The target is a putative acyl-CoA thioester hydrolase from bacteria.

Target sequence: MTSITLRFLAEPSTVNFGGKVHGGTVMKWIDEAGYACATTWSKRYCVTVFIGSIRFHHPIMIGDLVEVDARLAYTGTSSMNIVVEVRSGDMKGGEMQKTAECLIVFVSVDSHGRPLPVSAYTPGTPEEAVLAERVRVHLTASRAASGQS

Starting minibinder sequence: DEKALRELSKIFIKAFGELKKKNGNDDEETLNKDNIDKVEEIVESLAEEFIEENKGEYSEEEIELFRYHAKRVIKLTRKFLSGDFDLDEFSSQ

This is the structural model for those sequences.
């Protein structure tokens, strides 16, 4: 199992004045979906160690149907690189649209916070291989962004 | 304790969100070597706020374990960013 989708309605408690969901709440949803994906793969406790490539395309409004789709794209020895896509749409039958996306990385750990190995993920389709390469490129760029090479 | 590790993840997410808001309005923001020190500072501040807000619910031992894990998460993040942490070895399993 390499993906998890959470589905729910955007509730009043998650919004700012104006009826839009806080960006911080969307980030919390991303982490929750990513965690579910990571723990399903590893069968272990996981911690977040990286967040990047976050893009917000559209606001999410109170009462929208929200889907948070987390997919495992790339594994290291102990790490799981998960791409999260947030989609939303109003319940009046409109199409769901991509409203946010993020790369989030989890590490499997023991009860003392020490890294544990995870099963290696091998892309099984060309689309999965492209996603894995995109993640690799993003990580390489984030490591180079400081100019410290 | 699993509950403590999840609270740390929430704190990490919140810290990064605060960094993003400071950096501008058209932000594709990525955690990197240039901003990890600031993120660590915010994580430490939020962790102490969490401890203070929940002081009566946890023993001193649980609080120290929470601080230990907060430091471990940042250390793991720094290793991940440096490339020293397992990116090139995922196929070895």
């Amino acid at each position: 199992m390499t993906s998890i989708t959470l589905r729910f309605l955007a509730e009043p408690s998650t919004v700012n004045f104006g009826g839009k969901v806080h960006g911080g709440t969307v980030m919390k949803w991303i982490d929750e979906a990513g965690y579910a994906c990571a723990t399903t793969w590893s069968k272990r406790y996981c911690v977040t160690v990286f967040i990047g490539s976050i893009r917000f395309h559209h606001p999410i409004m109170i009462g929208d149907l929200v889907e948070v789709d987390a997919r495992l794209a790339y594994t290291g020895t102990s790490s799981m690189n998960i791409v999260v896509e947030v989609r939303s749409g109003d319940m009046k039958g409109g199409e769901m649209q991509k409203t946010a996306e993020c790369l989030i990385v989890f590490v499997s750990v023991d009860s003392h916070g020490r890294p544990l190995p995870v099963s290696a993920y091998t892309p099984g389709t060309p689309e999965e291989a492209v996603l894995a390469e995109r993640v690799r490129v993003h990580l390489t760029a984030s490591r180079a962004a400081s100019g410290q090479s | 304790d699993e509950k403590a590790l999840r609270e740390l993840s929430k704190i990490f997410i919140k810290a990064f969100g605060e960094l993003k808001k400071k950096n501008g309005n058209d932000d594709e923001e990525t955690l990197n070597k240039d901003n990890i020190d600031k993120v660590e500072e915010i994580v430490e501040s939020l962790a102490e706020e969490f401890i203070e807000e929940n002081k009566g619910e946890y023993s001193e031992e649980e609080i120290e374990l929470f601080r230990y894990h907060a430091k471990r998460v940042i250390k793991l993040t720094r290793k991940f960013l440096s490339g020293d942490f397992d990116l090139d070895e995922f196929s070895s399993q």

All structures and outcomes here are computer predictions, not laboratory measurements.

Problem. Is the binder carrying p.Arg6Glu + p.Asn32Phe + p.Asp34Ser + p.Phe85Trp predicted to outperform the starting design at binding?

Solution. No, it is predicted to underperform badly, with no reliable placement on the target. Binder Arg6 originally forms a salt bridge with target Asp31 and rests against target Tyr35. Glutamate could turn that attraction into repulsion, although the other mutations also alter contact residues. The starting sequence remains the working design.

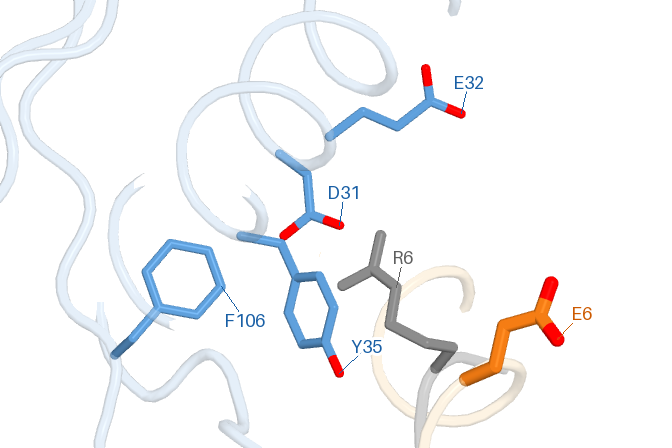
p.Arg6Glu laid onto the earlier pose near target Asp31 and Tyr35, with the old side chain gray, the new one orange and target residues blue. Each close-up shows one of several predicted models, with close polar atoms joined by dashes; the text goes by what most predictions agree on, which may be fewer bonds.

Problem. Would you expect p.Arg6Leu + p.Asp34Thr to help this binder engage the target?

Solution. No, it should greatly hinder engagement, and no dependable pose emerges. Leucine cannot form the salt bridge, so losing arginine may be costly even without charge reversal. However, binder Asp34, which touches target Ser146, is also replaced again.

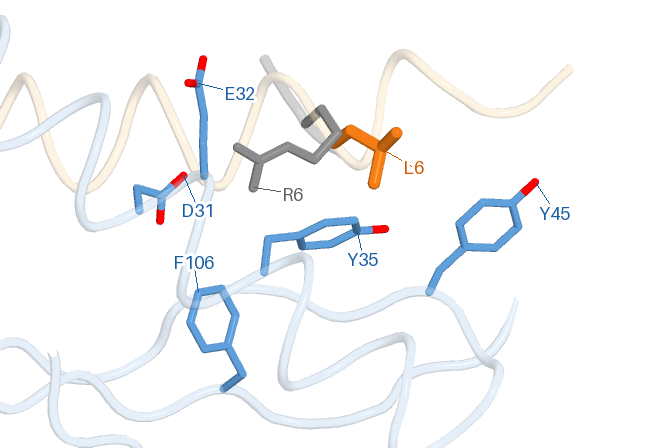
p.Arg6Leu near target Asp31, Glu32 and Tyr35.

Problem. How does p.Ile13Phe + p.Glu29Met + p.Phe85Lys + p.Glu89Lys alter the way the binder recognises the target?

Solution. Predicted recognition is essentially unchanged. Binder Phe13 keeps isoleucine's contacts with target Met27, Asp31 and Ile51 and adds Ile30 and Ile104, suggesting a roomy, largely hydrophobic site. Binder Lys85 loses phenylalanine's packing on target Ser78, Val107 and Pro115, so gains and losses may cancel. The variant is not kept.

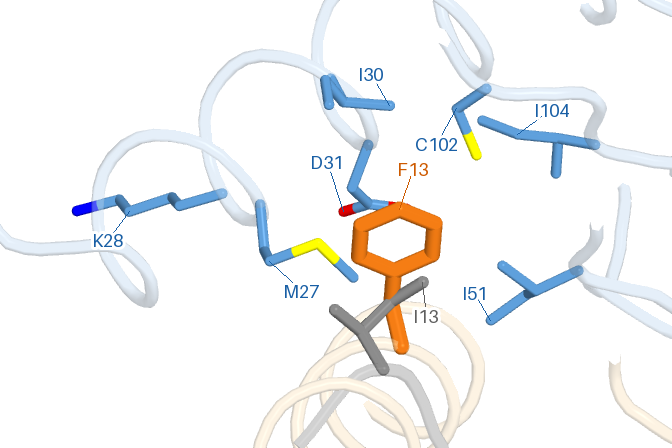
p.Ile13Phe among target Met27, Ile30, Ile51 and Ile104.

Problem. Does p.Arg6Met + p.Arg72Lys + p.Phe85Asn + p.Gln93Tyr reduce predicted binding?

Solution. Yes, it sharply reduces predicted binding and leaves the pose uncertain. Binder Asn85 gives up an aromatic ring, but lysine was tolerated there. Suspicion falls more on losing binder Arg6, the feature shared by every collapse so far.

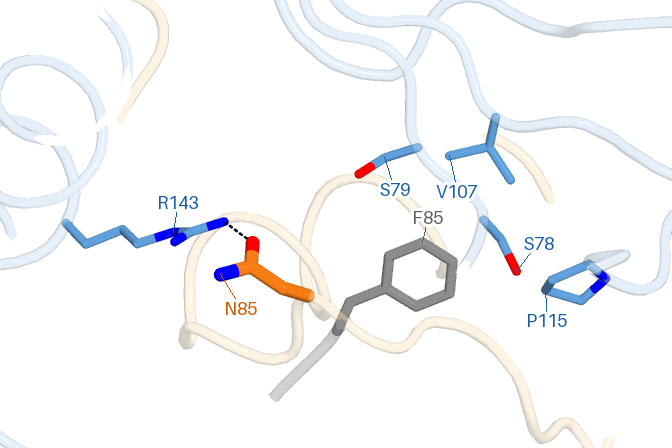
p.Phe85Asn near target Ser78, Val107 and Pro115.

Problem. Is the p.Ile13Val + p.Thr77Ala variant a weaker or stronger partner for the target?

Solution. Stronger, the prediction suggests. Binder Val13 retains isoleucine's partners and adds target Thr48. Binder Ala77 loses threonine's hydrogen bond to the backbone of target Val49 but still packs there. The smaller side chains may let the helices settle closer, as binder Ser9 now reaches target Val47. Neither mutation can be credited alone, and both enter the working design.

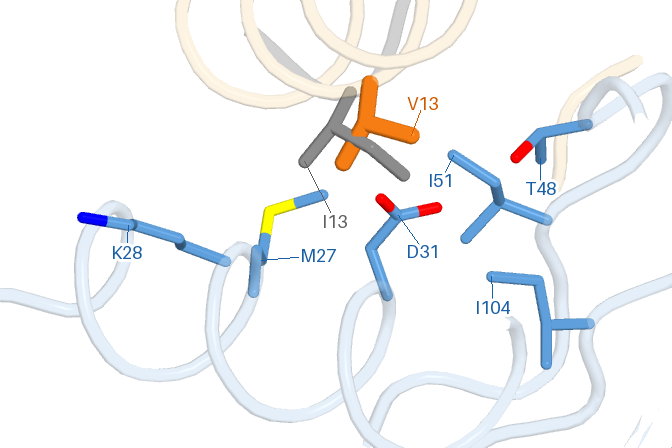
p.Ile13Val beside target Met27, Asp31, Thr48 and Ile51.

Problem. Say whether p.Glu2Ala + p.Leu5Phe + p.Asp86Ala + p.Ser92Val raises predicted binding.

Solution. It doesn't; predicted binding falls steeply and the pose shifts. Binder Phe5 packs on target Tyr45, Val47 and Val109, where leucine touched Gly113, while binder Ala2 loses target Ser111. Binder Ala86 forfeits aspartate's hydrogen bonds to target Ser79 and the backbone of Thr77 and Ser78, plausibly the more serious loss.

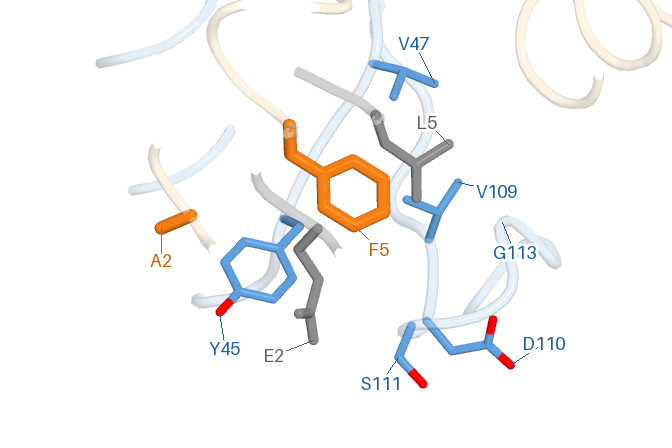
p.Leu5Phe + p.Glu2Ala near target Tyr45, Val47, Val109 and Ser111.

Problem. Does the p.Phe16Leu + p.Arg72Ser + p.Leu87Met + p.Ser92Ala variant outperform the working design at binding?

Solution. No, it is predicted to underperform by a wide margin. Binder Leu16 keeps target Met27 and Ile51 but loses Ile54, and may fill this hydrophobic patch less well than phenylalanine. Shortening binder Arg72 also removes its contact with target Gly113, so the blame may be shared.

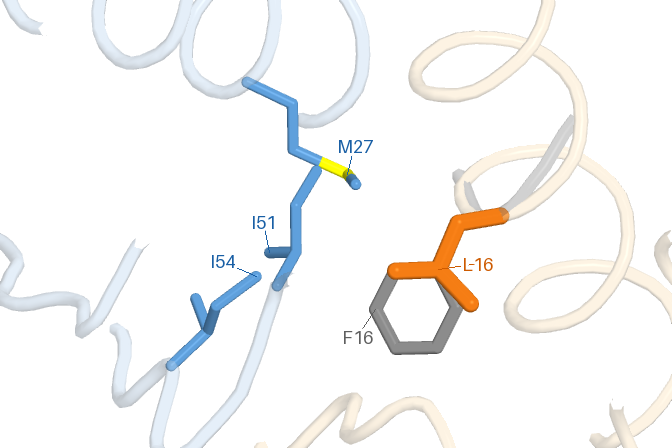
p.Phe16Leu beside target Met27, Ile51 and Ile54.

Problem. Would you expect p.Phe12His + p.Asp27Met to help the binder engage the target?

Solution. No, it should hinder engagement severely, and the binder has no convincing placement. Binder Asp27 makes no lasting contact, whereas binder Phe12 lies on target Thr48 and Val49. The likelier cause is that the smaller, more polar histidine covers this strand poorly.

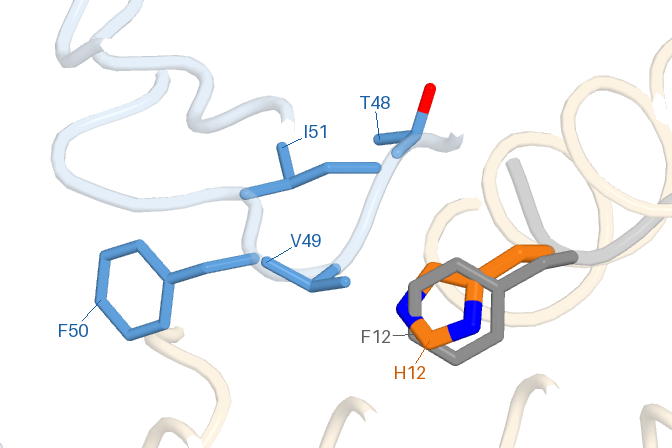
p.Phe12His beside target Thr48, Val49, Phe50 and Ile51.

Problem. How does p.Glu29Asp + p.Phe90His alter recognition of the target?

Solution. Modelled recognition stays about the same. Binder residue 29 goes from grazing the target to forming backbone hydrogen bonds with its Ser53 and Ile54, while binder His90 loses phenylalanine's contact with target Thr77. These effects may be small or may cancel, and the working design stands.

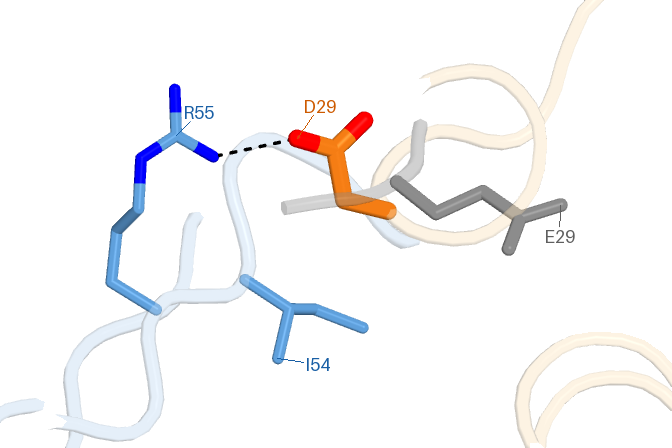
p.Glu29Asp near target Ile54 and Arg55.

Problem. Does p.Phe12Met + p.Asp34Glu + p.Gly83Gln + p.Asp86Ala reduce predicted binding?

Solution. Yes, predicted binding drops heavily, with no trustworthy pose. Binder Phe12 loses its ring and binder Asp86 its hydrogen-bonding group, both echoing earlier setbacks. Binder Asp34, hydrogen-bonded to target Ser149, changes too, and replacing binder Gly83 could strain its loop. These possibilities cannot be separated.

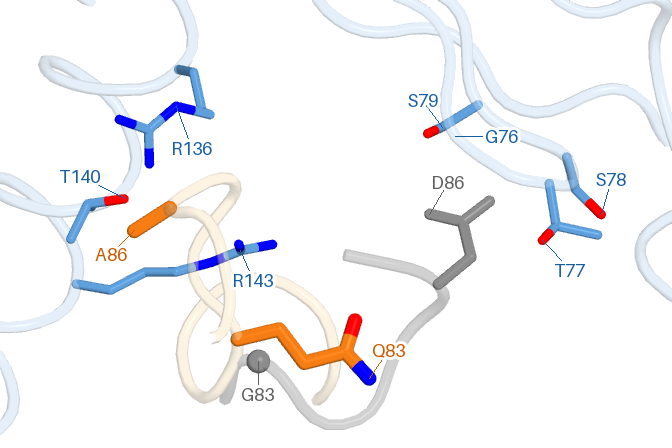
p.Asp86Ala + p.Gly83Gln laid onto the earlier pose near target Thr77, Ser78, Ser79 and Arg143.

Problem. Is the p.Leu5Phe + p.Ser9Asn + p.His69Asn + p.Val73Gln variant a weaker or stronger partner for the target?

Solution. Much stronger, according to the prediction. Binder Phe5 trades leucine's contact with target Gly113 for Tyr45, Val47, Val109 and Ser111. Binder Asn9 keeps serine's hydrogen bonds to target Thr48 and adds the backbone of Cys46. Binder Asn69 still touches target His112 and now bonds to the backbone of Ser111 and Gly113. Binder Gln73 bonds to the backbone of target Thr48, which valine only grazed.

Amides can both donate and accept hydrogen bonds, which probably suits this exposed backbone, though no mutation is isolated. Phe5 also appeared in a much poorer design, so its company evidently matters. All four join the working design.

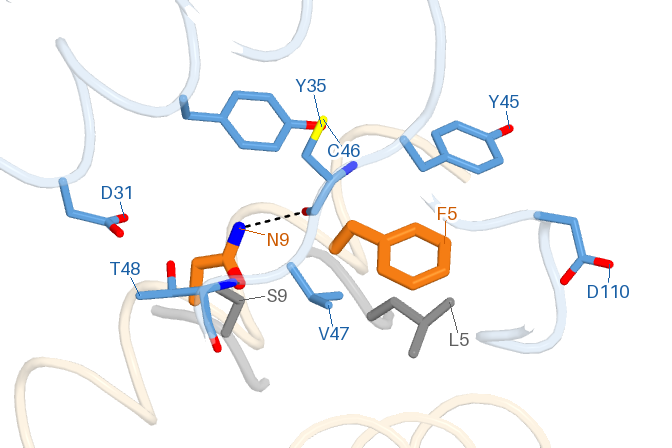
p.Leu5Phe + p.Ser9Asn along target Tyr45, Cys46, Val47 and Thr48.

Problem. Say whether p.Val13Met + p.Asp27Lys raises predicted binding.

Solution. It doesn't; predicted binding is flat. Binder Met13 touches target Met27, Asp31 and Ile51, just as valine does, and binder Lys27 only brushes target Ile54. Position 13 again seems to accept hydrophobic side chains of different sizes. The working design keeps valine.

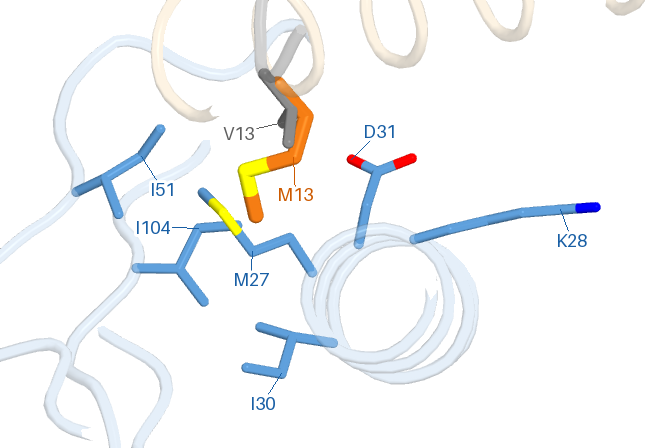
p.Val13Met among target Met27, Asp31 and Ile51.

Problem. Does the p.Asn9Phe + p.Lys33His + p.Asp34Ser + p.Phe80Ile variant outperform the working design at binding?

Solution. No, it is predicted to do far worse and has no settled pose. Binder Phe9 cannot make asparagine's side-chain hydrogen bonds and may crowd the strand. Isoleucine may also underfill the site of binder Phe80, lined by target Val49, Phe50, Val105, Leu139 and Arg143. The loop mutations beside target Ser146 could contribute as well.

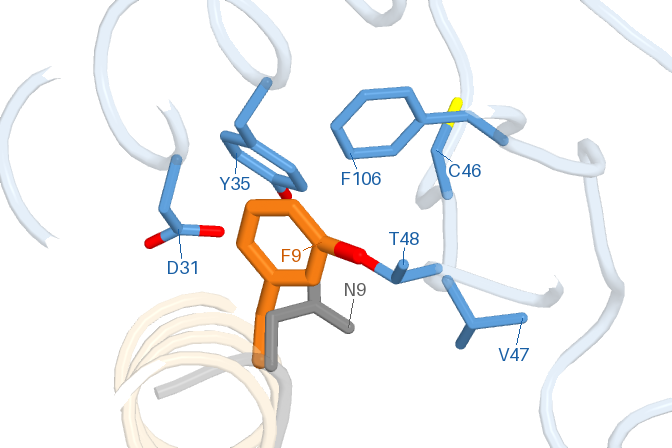
p.Asn9Phe near target Cys46, Val47 and Thr48.

Problem. Would you expect p.Asp1Ser + p.Glu2Ala to help the binder engage the target?

Solution. No, predicted engagement seems unaffected. Binder Ser1 loses a backbone hydrogen bond to target Tyr45, and binder Ala2 loses glutamate's bond to target Tyr35 while still touching Tyr45. These terminal bonds look dispensable, perhaps because water readily replaces them. Neither mutation is kept.

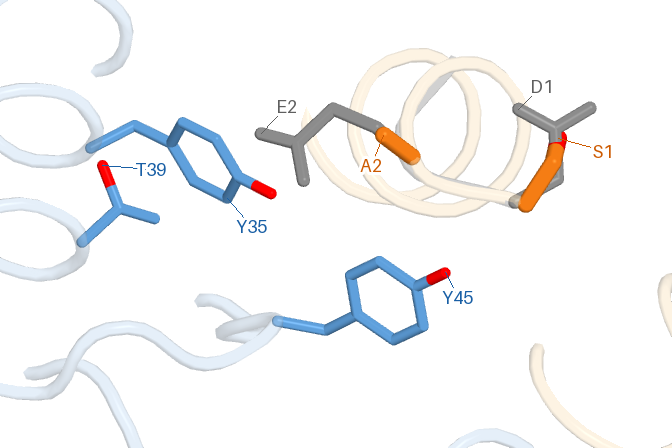
p.Glu2Ala + p.Asp1Ser near target Tyr35, Thr39 and Tyr45.

Problem. How does p.Asn9Ser + p.Val13Phe + p.Lys20Arg + p.Glu29Met alter recognition of the target?

Solution. Predicted recognition is about the same. Binder Ser9 leaves the strand and hydrogen-bonds to target Asp31, and binder Met29 loses its backbone bond to target Ser53. Possibly in compensation, binder Phe13 extends to target Ile30, Ile54 and Ile104, and binder Arg20 bonds to the backbone of target Ile54. The working design stays.

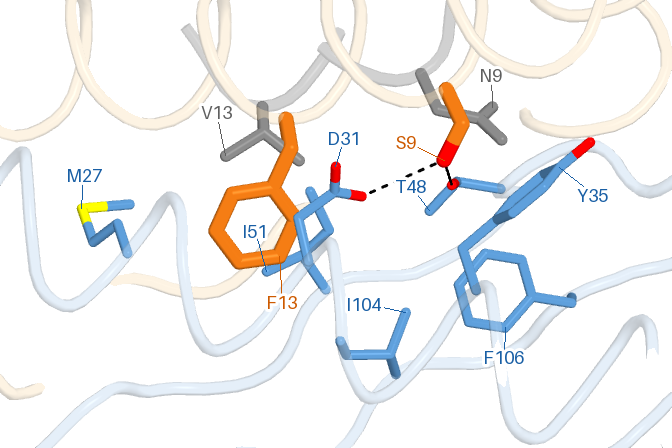
p.Val13Phe + p.Asn9Ser near target Met27, Asp31, Tyr35 and Ile104.

Problem. Does p.Ala4Met + p.Leu81Val reduce predicted binding?

Solution. No, predicted binding holds. Binder Val81 packs on target Phe50 as leucine does, so a smaller hydrophobic group seems sufficient. Binder Met4 merely skims target Ser111, and neither mutation is carried forward.

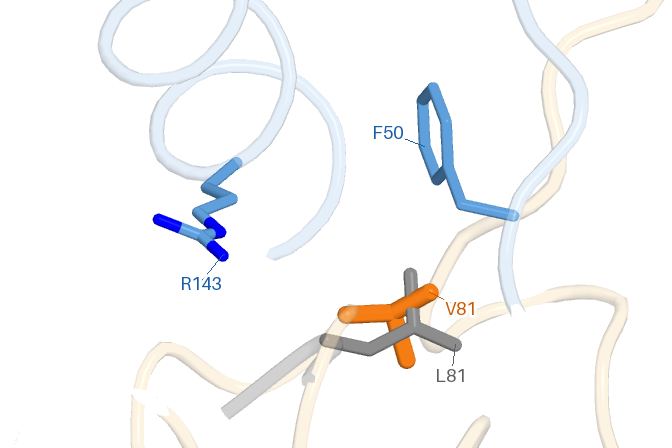
p.Leu81Val beside target Phe50 and Arg143.

Problem. Is the p.Phe16Val + p.Glu29Leu + p.Gln73Leu + p.Leu76Arg variant a weaker or stronger partner for the target?

Solution. Far weaker, the prediction suggests. Binder Val16 loses target Met27, and binder Leu73 cannot make glutamine's hydrogen bond to the backbone of target Thr48. Binder Arg76 leaves target Pro115 for Val47, putting a charge against a nonpolar side chain. Each could hurt, and the new contact between binder Leu29 and target Ile54 does not make up the difference.

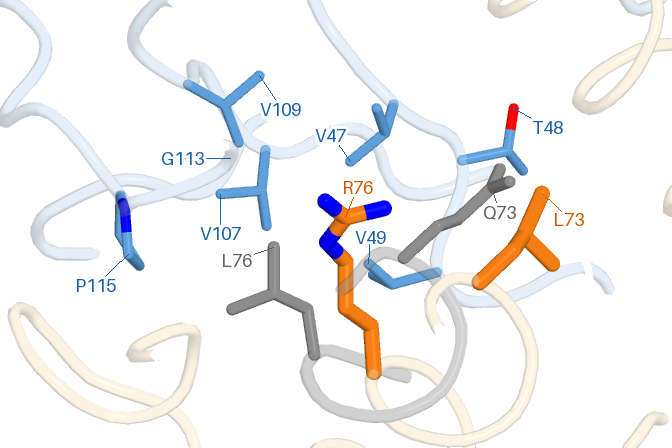
p.Leu76Arg + p.Gln73Leu near target Val47, Thr48 and Pro115.

The best design overall carries p.Leu5Phe + p.Ser9Asn + p.Ile13Val + p.His69Asn + p.Val73Gln + p.Thr77Ala. It is predicted to bind far better than the start, with a confidently modelled interface.

Final sequence: DEKAFRELNKIFVKAFGELKKKNGNDDEETLNKDNIDKVEEIVESLAEEFIEENKGEYSEEEIELFRYNAKRQIKLARKFLSGDFDLDEFSSQ

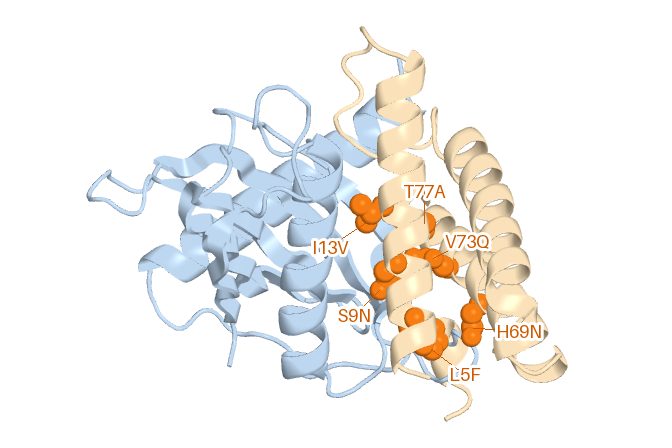
The final complex, with the target pale blue, the binder pale orange and side chains that differ from the start as orange spheres.

The predictions favor a binder that covers the target strand from Cys46 to Gly52 with hydrophobic side chains while hydrogen-bonding to exposed backbone. Binder Phe5, Phe12, Phe16 and Phe80 supply much of the packing, supported by Leu76 and a small Ala77. Binder Asn9, Asn69 and Gln73 offer amides to the strand and to the target loop around His112, while the backbone of binder residues 29 to 31 pairs with target Ile51 and Ser53. Binder positions 13 and 81 accept more than one hydrophobic side chain, and positions 1, 2 and 29 tolerate substitution.

The predictions disfavor shrinking binder Phe12, Phe16 or Phe80, placing nonpolar bulk at 9 or 73, and putting a charge at 76. They also favor keeping binder Arg6, Asp34 and Asp86, since every design replacing them fares much worse. The final contacts do not explain this well: Arg6 packs on target Tyr35 without its original salt bridge, and neither aspartate makes a steady contact. Because the mutations always come in groups, these preferences for single positions remain inferences.